# Shaping a minibinder for diadenosine tetraphosphate hydrolase

How can a small helical protein fit a surface that mixes oily side chains, charges of both signs and exposed backbone? This site on diadenosine tetraphosphate hydrolase poses that problem to a 66-residue minibinder. Every structure and binding outcome here is computed rather than measured.

Target sequence: MESKRRVVINFKDITYLKEGTVRQKEAHKVLLELNLFELLKNFNPILVGTIPINIDVESSDLDIICQSENHEDIVKVVREKYGKLPGFEVKTIPSYKNLKTTIITLEYKIFPIEIFVQNKLPEEQDSYLHMLVEYQVLLKEGEVFRSKIIALKQQGLKTEPAFAKLLNLEGNPYEALLTYGLQKGYIS

Starting binder: MKLTKKQYLEAVEVLFNNYSYAEELFYKKADEESKKYVKKMMSIIENTQGKKEAKKKMLKVVKEAQ

Folding the sequences together gives this model.
Amino acid sequence: MESKRRVVINFKDITYLKEGTVRQKEAHKVLLELNLFELLKNFNPILVGTIPINIDVESSDLDIICQSENHEDIVKVVREKYGKLPGFEVKTIPSYKNLKTTIITLEYKIFPIEIFVQNKLPEEQDSYLHMLVEYQVLLKEGEVFRSKIIALKQQGLKTEPAFAKLLNLEGNPYEALLTYGLQKGYIS
Amino acid sequence: MKLTKKQYLEAVEVLFNNYSYAEELFYKKADEESKKYVKKMMSIIENTQGKKEAKKKMLKVVKEAQ
């Protein structure tokens, strides 16, 4: 029993998807077919979101966060290889507190794919931290809790609001969940 | 303060990427009327799974605020 649960997932490496659900295995296959993580290797890519922690719904996409100082470097690489794929689009969000954001979207087989770029370590980006807290809550609370999260999401509630509701957290759910994770030692 | 159309449009874009910054910039400093519209946009982000659908709903709120 302990040997199967000794491994905390290393989310910086997508190989855990091979042993997961059908949808996680499909995600792994797609990422390998695109050679996407190799293409992005110089931009510290991390797969985040709901598929890595098995709380996805039918409409869930593949979310990859990256770091780049000059966003045109990563845009050029992705456009050259995948610019002809359906849904390919590049959008730059106006700077907020000097943090430029570029979002690259594309579609491949069953997955919408989003690449989210900032000049910020992926390990410090909110989506990674949220995923870590959510993962630890799921490990601690168990399958009944997971089922309740999925049910709320199927009713339309986004992931972080769903967690905040079940954990009885007040206020901004995105901040409250991070504060909860810090207090529980799930993130630092 | 009363939010302008430009500020509402900025709130739409920031909410997708950083809910907390949008709350700080556009909700906490807004007058009571503007707060109602930003709160609707925040609720849309919390309760809508698709990004295209969420943006469509939020842009409708921007029009209502004019």
């Amino acid at each position: 029993m302990e040997s199967k649960r000794r491994v905390v997932i290393n989310f910086k490496d997508i190989t855990y998807l091979k042993e997961g659900t059908v949808r996680q295995k499909e995600a792994h296959k797609v990422l390998l077919e695109l050679n996407l993580f190799e293409l992005l290797k110089n931009f510290n890519p991390i797969l985040v979101g709901t598929i890595p922690i098995n709380i996805d719904v039918e409409s869930s996409d593949l979310d990859i966060i990256c770091q780049s100082e000059n966003h045109e470097d990563i845009v050029k690489v992705v456009r050259e290889k995948y610019g002809k794929l359906p849904g390919f689009e590049v959008k730059t969000i106006p700077s907020y507190k000097n943090l430029k954001t570029t979002i690259i979207t594309l579609e491949y087989k069953i997955f919408p794919i989003e690449i989210f770029v900032q000049n910020k370590l992926p390990e410090e980006q909110d989506s990674y931290l949220h995923m870590l807290v959510e993962y630890q809550v799921l490990l601690k609370e168990g399958e009944v809790f997971r089922s309740k999260i999925i049910a709320l999401k199927q009713q339309g509630l986004k992931t972080e609001p769903a967690f905040a509701k079940l954990l009885n957290l007040e206020g901004n759910p995105y901040e409250a969940l991070l504060t909860y994770g810090l207090q529980k030692g799930y993130i630092s | 303060m009363k939010l302008t159309k430009k500020q509402y449009l900025e709130a739409v874009e920031v909410l997708f990427n950083n809910y907390s910054y949008a709350e700080e910039l556009f909700y906490k400093k807004a007058d009571e009327e503007s707060k109602k519209y930003v709160k609707k946009m925040m609720s849309i982000i919390e309760n809508t799974q698709g990004k295209k659908e969420a943006k469509k709903k939020m842009l409708k709120v921007v029009k209502e605020a004019q």

Each variant is compared with the baseline, the best design up to that point.

## 1. What does Y21A+F26Y do in the second helix?

Predicted affinity rises sharply, and Y21A+F26Y becomes the baseline. Binder Ala21 rests against target Tyr96, as the tyrosine did, while binder Tyr26 grazes target Pro94, where phenylalanine had no lasting contact.

Elsewhere, binder Glu24 reaches target Tyr96, binder Gln49 gains a backbone hydrogen bond with target Gly156, and binder Lys51 forms a salt bridge with target Asp61. A smaller residue at 21 may let the binder settle more closely, but neither replacement can be credited alone.

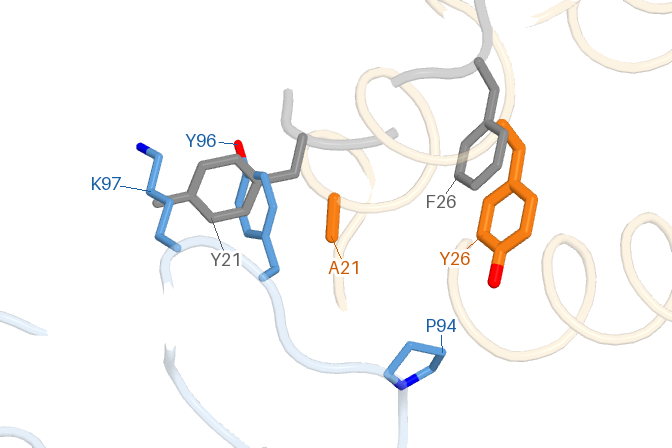
Y21A+F26Y is shown near target Pro94, Tyr96 and Lys97, with old side chains gray, new ones orange and target residues blue. The close-ups each come from a single predicted structure, whose polar contacts are dashed; the text follows the consensus of the predictions, so the two can differ.

## 2. What happens when E13K+E46R reverses two charges?

E13K+E46R is predicted to weaken binding greatly. In the baseline, binder Glu13 forms a salt bridge with target Lys91, and binder Glu46 lies against target Pro161 and Pro173 while bonding backbone to backbone with target Lys158. The variant cannot be placed reliably. Repulsion between the new lysine and Lys91 is plausible, though the arginine may contribute.

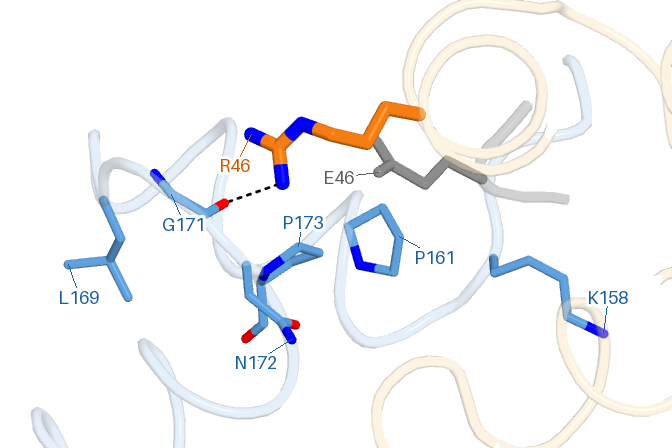
E46R is shown near target Lys158, Pro161 and Pro173.

## 3. How does E23Q, from acid to amide, fare?

Predicted binding is much weaker with E23Q. Binder Glu23 touches and hydrogen bonds to target Asn172, whereas the glutamine variant has no dependable bound arrangement. The side chains are similar in size, so the charged carboxylate may matter as the stronger hydrogen bond acceptor.

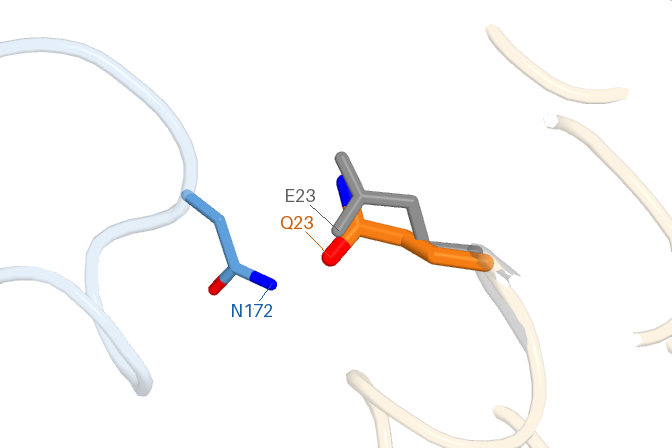
E23Q is overlaid on the baseline pose beside target Asn172.

## 4. What follows when Y19M swaps a ring for a chain?

Y19M gives a far poorer predicted binder. Binder Tyr19 lies across target Asn172, Pro173 and Tyr174, and with methionine the binder's placement becomes uncertain. A flat, rigid ring probably covers this patch in a way a flexible chain cannot.

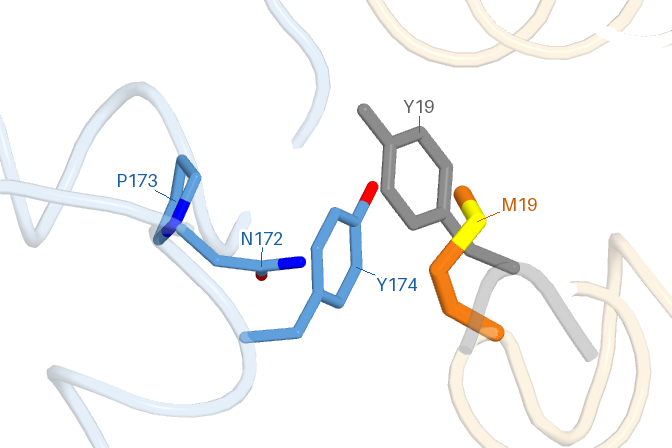
Y19M is shown with target Asn172, Pro173 and Tyr174.

## 5. What is the effect of a branched side chain in E24V?

Predicted affinity falls with E24V. Binder Val24 touches target Tyr96, as glutamate did, but binder Tyr19 loses contact with target Pro173. Valine branches close to the backbone and suits helices poorly, so it may disturb the helix carrying both binder residues.

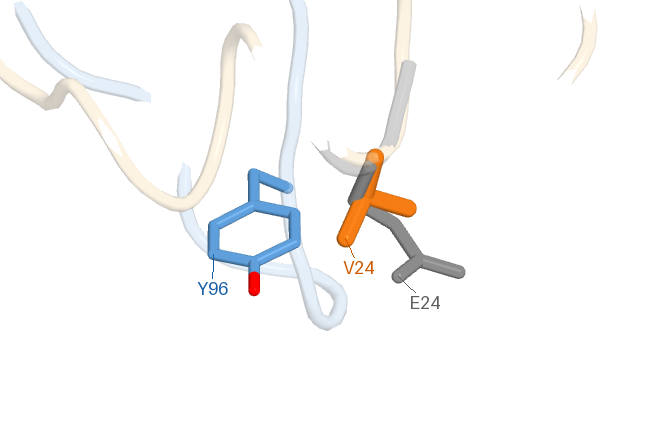
E24V is shown beside target Tyr96.

## 6. What does N17Y do in the first helix?

N17Y is predicted to strengthen binding and joins the baseline. Binder Asn17 touched Ile93 and Ile103 on the target's strands. Tyrosine keeps those contacts, extends to target Glu114 and Phe116, and hydrogen bonds to target Lys91. The gain probably comes from a ring that covers nonpolar surface while offering a hydroxyl to its polar edge.

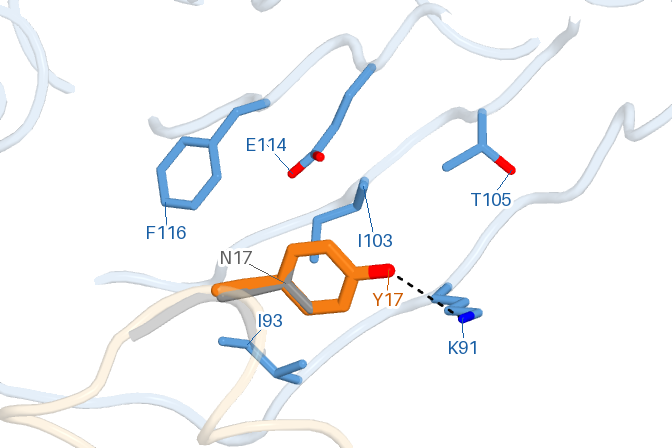
N17Y is shown among target Lys91, Ile93, Ile103, Glu114 and Phe116.

## 7. How do the bulk and charge of S20F+N47E play out?

Predicted affinity falls steeply with S20F+N47E. Binder Ser20 hydrogen bonds to target Asn172 and Glu175 and touches target Tyr96, while binder Asn47 only brushes target Gly156 and Leu157. No reliable complex emerges for the variant. Phenylalanine cannot make serine's side-chain bonds and may crowd the site, but its effect is not separated from the glutamate's.

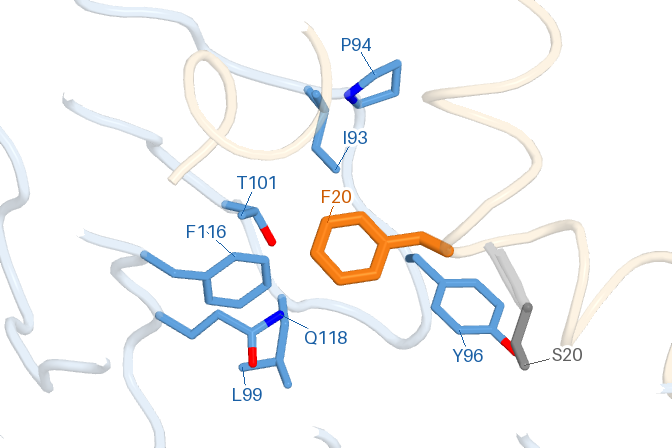
S20F is overlaid on the baseline pose, with target residues including Ile93, Tyr96 and Phe116.

## 8. What difference does a ring make in E24Y?

Predicted binding is about the same with E24Y, so the baseline stays. Binder Tyr24 lies against target Tyr96, as glutamate did, and the salt bridge from binder Lys51 to target Asp61 disappears. Pairing aromatic rings here brings no evident net benefit.

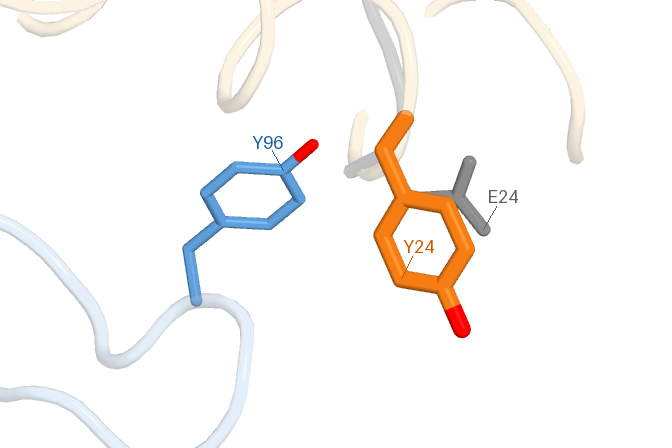
E24Y is shown beside target Tyr96.

## 9. What if Y19S keeps a hydroxyl without the ring?

Y19S is predicted to weaken binding greatly. Binder Ser19 hydrogen bonds to target Asn172 and still touches target Tyr174, but lacks tyrosine's contact with target Pro173. Neighbouring binder Ser20 also loses its bond to Asn172. The new hydrogen bond apparently cannot make up for these losses.

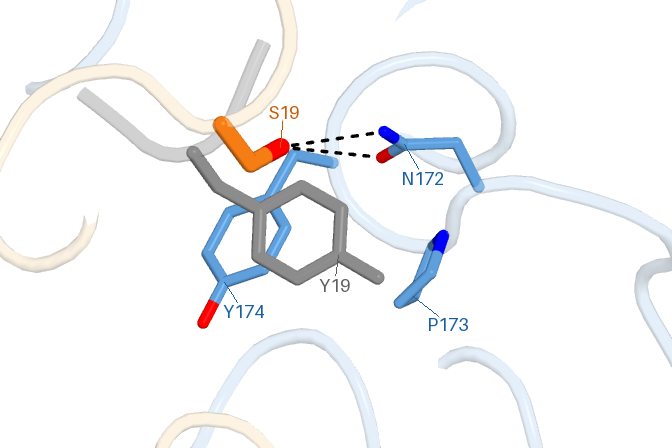
Y19S is shown with target Asn172, Pro173 and Tyr174.

## 10. How do the adjacent replacements Y19T+S20A fare?

Y19T+S20A is a much poorer predicted binder. It removes both the ring that covered target Asn172, Pro173 and Tyr174 and the hydroxyl that bonded to target Asn172 and Glu175. The variant's position on the target is unresolved, and either loss could be responsible.

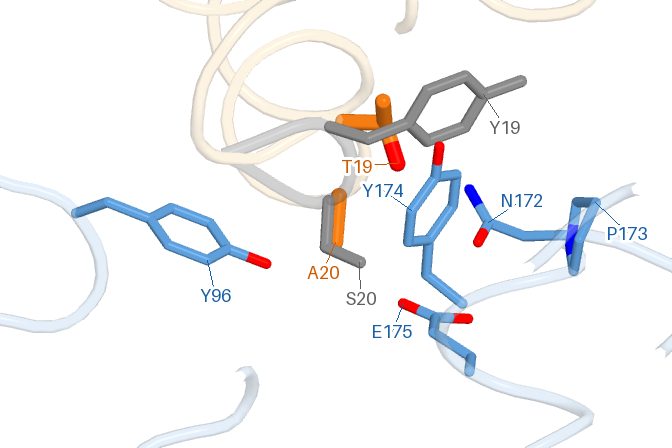
Y19T+S20A is shown near target Tyr96 and Asn172 through Glu175.

## 11. What does Y19M do with binder Tyr17 present?

Predicted affinity again falls sharply with Y19M. This time the contacts can be read: binder Met19 touches target Tyr174 but not Asn172 or Pro173. Binder Val14 also leaves target Ile93, and binder Lys51 loses target Asp61. Hydrophobic character alone seems insufficient at position 19.

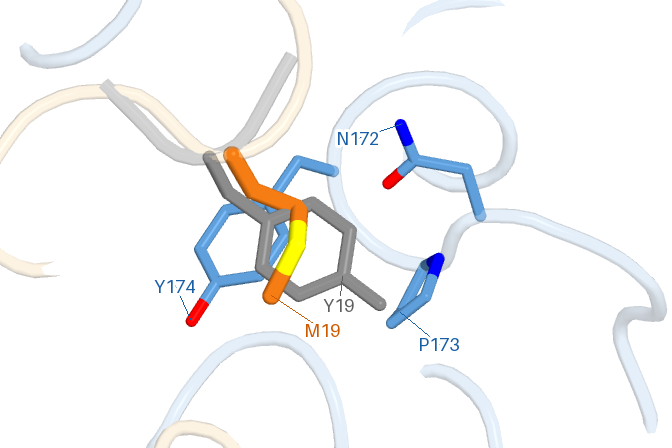
Y19M is shown beside target Asn172, Pro173 and Tyr174.

## 12. What comes of introducing amides with S20N+L25Q?

Predicted binding is weaker with S20N+L25Q. Binder Asn20 keeps the hydrogen bond to target Asn172 but gives up target Glu175 and Tyr96. Binder Gln25 now meets Tyr96, whereas leucine only skimmed target Pro94 and Ser95.

Binder Val14, Tyr19 and Lys51 lose their respective contacts with target Ile93, Pro173 and Asp61. This suggests a shift across the interface, which either replacement could cause.

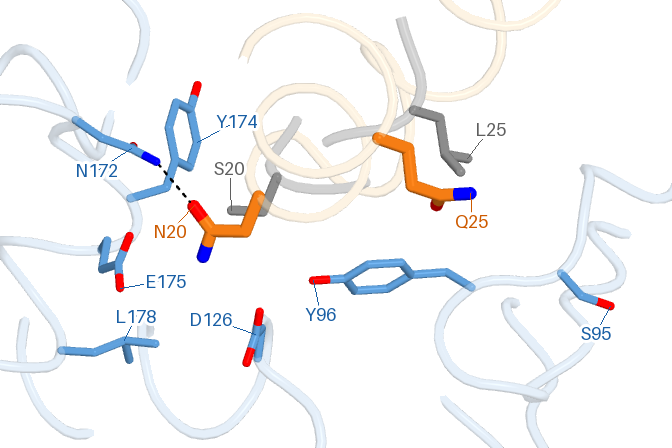
S20N+L25Q is shown with target residues including Ser95, Tyr96, Asn172 and Glu175.

## 13. What does S20A do on its own?

S20A makes predicted affinity fall steeply. Binder Ala20 still touches target Tyr96, but the hydrogen bonds to target Asn172 and Glu175 are gone. Binder Tyr19 slips off target Pro173, while binder Glu23 loses its packing against Asn172 and sits near the like charge of Glu175. Only a hydroxyl was removed, so that group probably helps align this whole stretch.

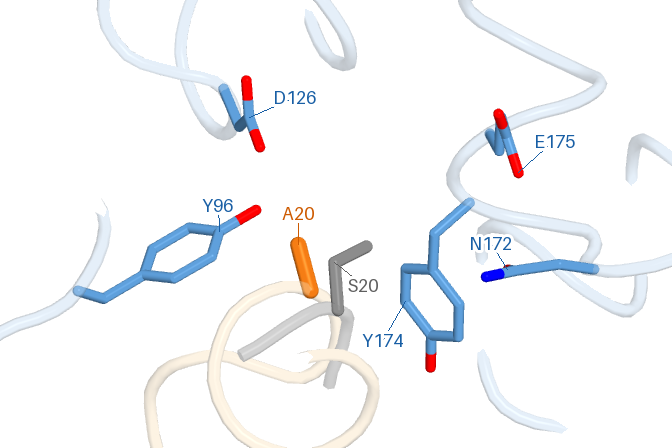
S20A is shown near target Tyr96, Asn172, Tyr174 and Glu175.

## 14. How does the nonpolar pair S20F+E24A behave?

Predicted binding is far weaker with S20F+E24A. The replacements remove the binder serine that bonded to target Asn172 and Glu175 and shorten the side chain at 24 beside target Tyr96. No trustworthy bound structure results. Given S20A, position 20 is the likelier cause, although E24A is not tested alone.

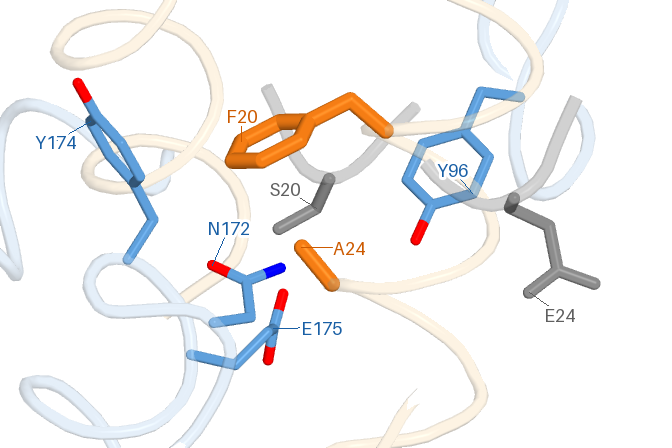
S20F+E24A is overlaid on the baseline pose near target Tyr96, Asn172, Tyr174 and Glu175.

## 15. What happens when E24G removes a side chain?

Predicted affinity is essentially unchanged by E24G, which is not carried forward. Binder Gly24 makes only glancing contact with target Tyr96, but binder Ser20 gains a backbone hydrogen bond to that residue and binder Leu25 settles against it. These gains may offset the reduced packing at 24 and the loss of the salt bridge from binder Lys51 to target Asp61.

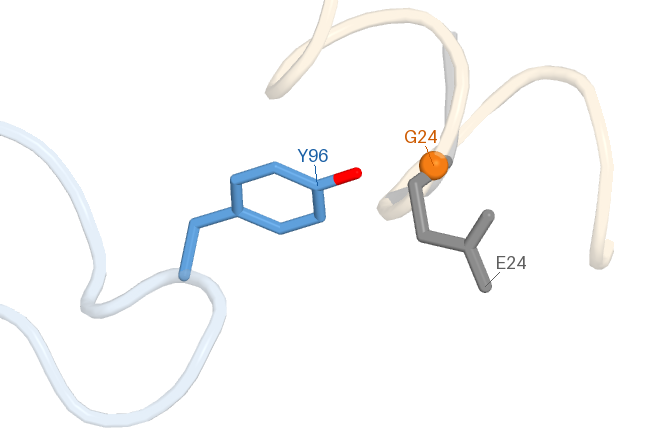
E24G is shown beside target Tyr96.

## 16. What do the tyrosines of A21Y+E23Y bring?

A21Y+E23Y yields a far poorer predicted binder. Binder Tyr21 keeps contact with target Tyr96 and adds a hydrogen bond to target Gln118. Binder Tyr23 loses glutamate's bond to target Asn172 and finds no stable partner.

Elsewhere, binder Asn18 bonds to target Asp126 and binder Leu25 meets Tyr96, while binder Val14 leaves target Ile93. The lost Asn172 bond and the restored bulk at 21 are both plausible causes.

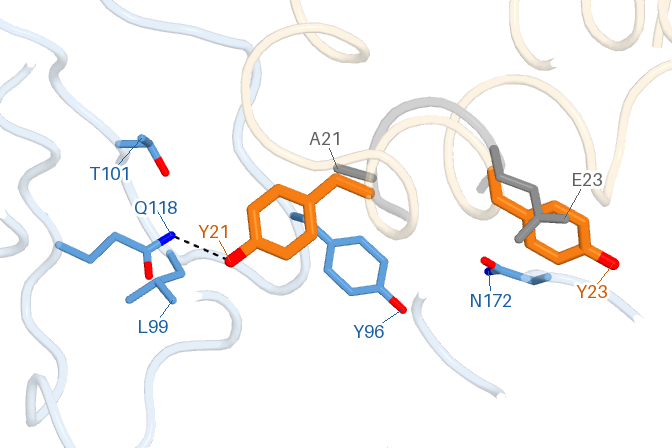
A21Y+E23Y is shown with target residues including Tyr96, Gln118 and Asn172.

## Which design ranks highest?

Variant 6, carrying N17Y+Y21A+F26Y, is the overall best. Its predicted binding is far stronger than the starting design's, and its interface is modelled with confidence.

Final binder: MKLTKKQYLEAVEVLFYNYSAAEELYYKKADEESKKYVKKMMSIIENTQGKKEAKKKMLKVVKEAQ

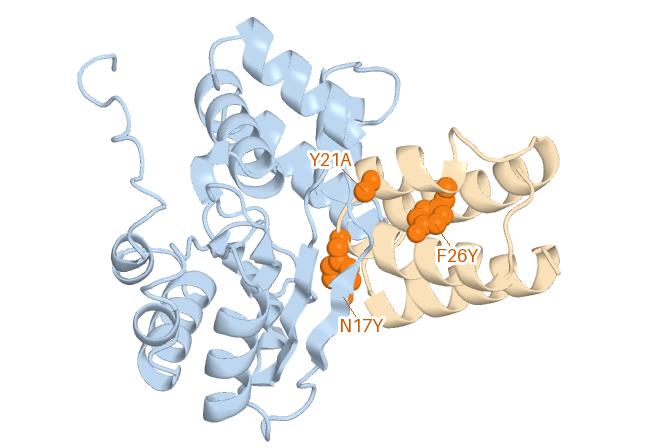
The final complex shows the target in pale blue and the binder in pale orange, with the N17Y+Y21A+F26Y side chains as orange spheres.

## What does this target want from a binder?

Around target Asn172 to Glu175, the predictions favor a tyrosine ring at binder position 19, a small hydroxyl-bearing serine at 20 and a glutamate at 23. On the target's strands, they favor binder Tyr17 over the nonpolar patch, with binder Val14 against Ile93 and binder Glu13 paired with Lys91. Binder Ala21 and Tyr26 are favored as a pair.

Binder Glu46, Thr48 and Gln49 hydrogen bond to the target backbone between Lys153 and Lys158. Binder Lys51 pairs with target Glu114 and Asp61, though the latter bridge can go with little net change.

Binder position 24 accepts glutamate, tyrosine or glycine, but valine is disfavored. The predictions also argue against removing the ring at 19, the hydroxyl at 20 or the charge at 23, and against reversing the charges at 13 and 46 together.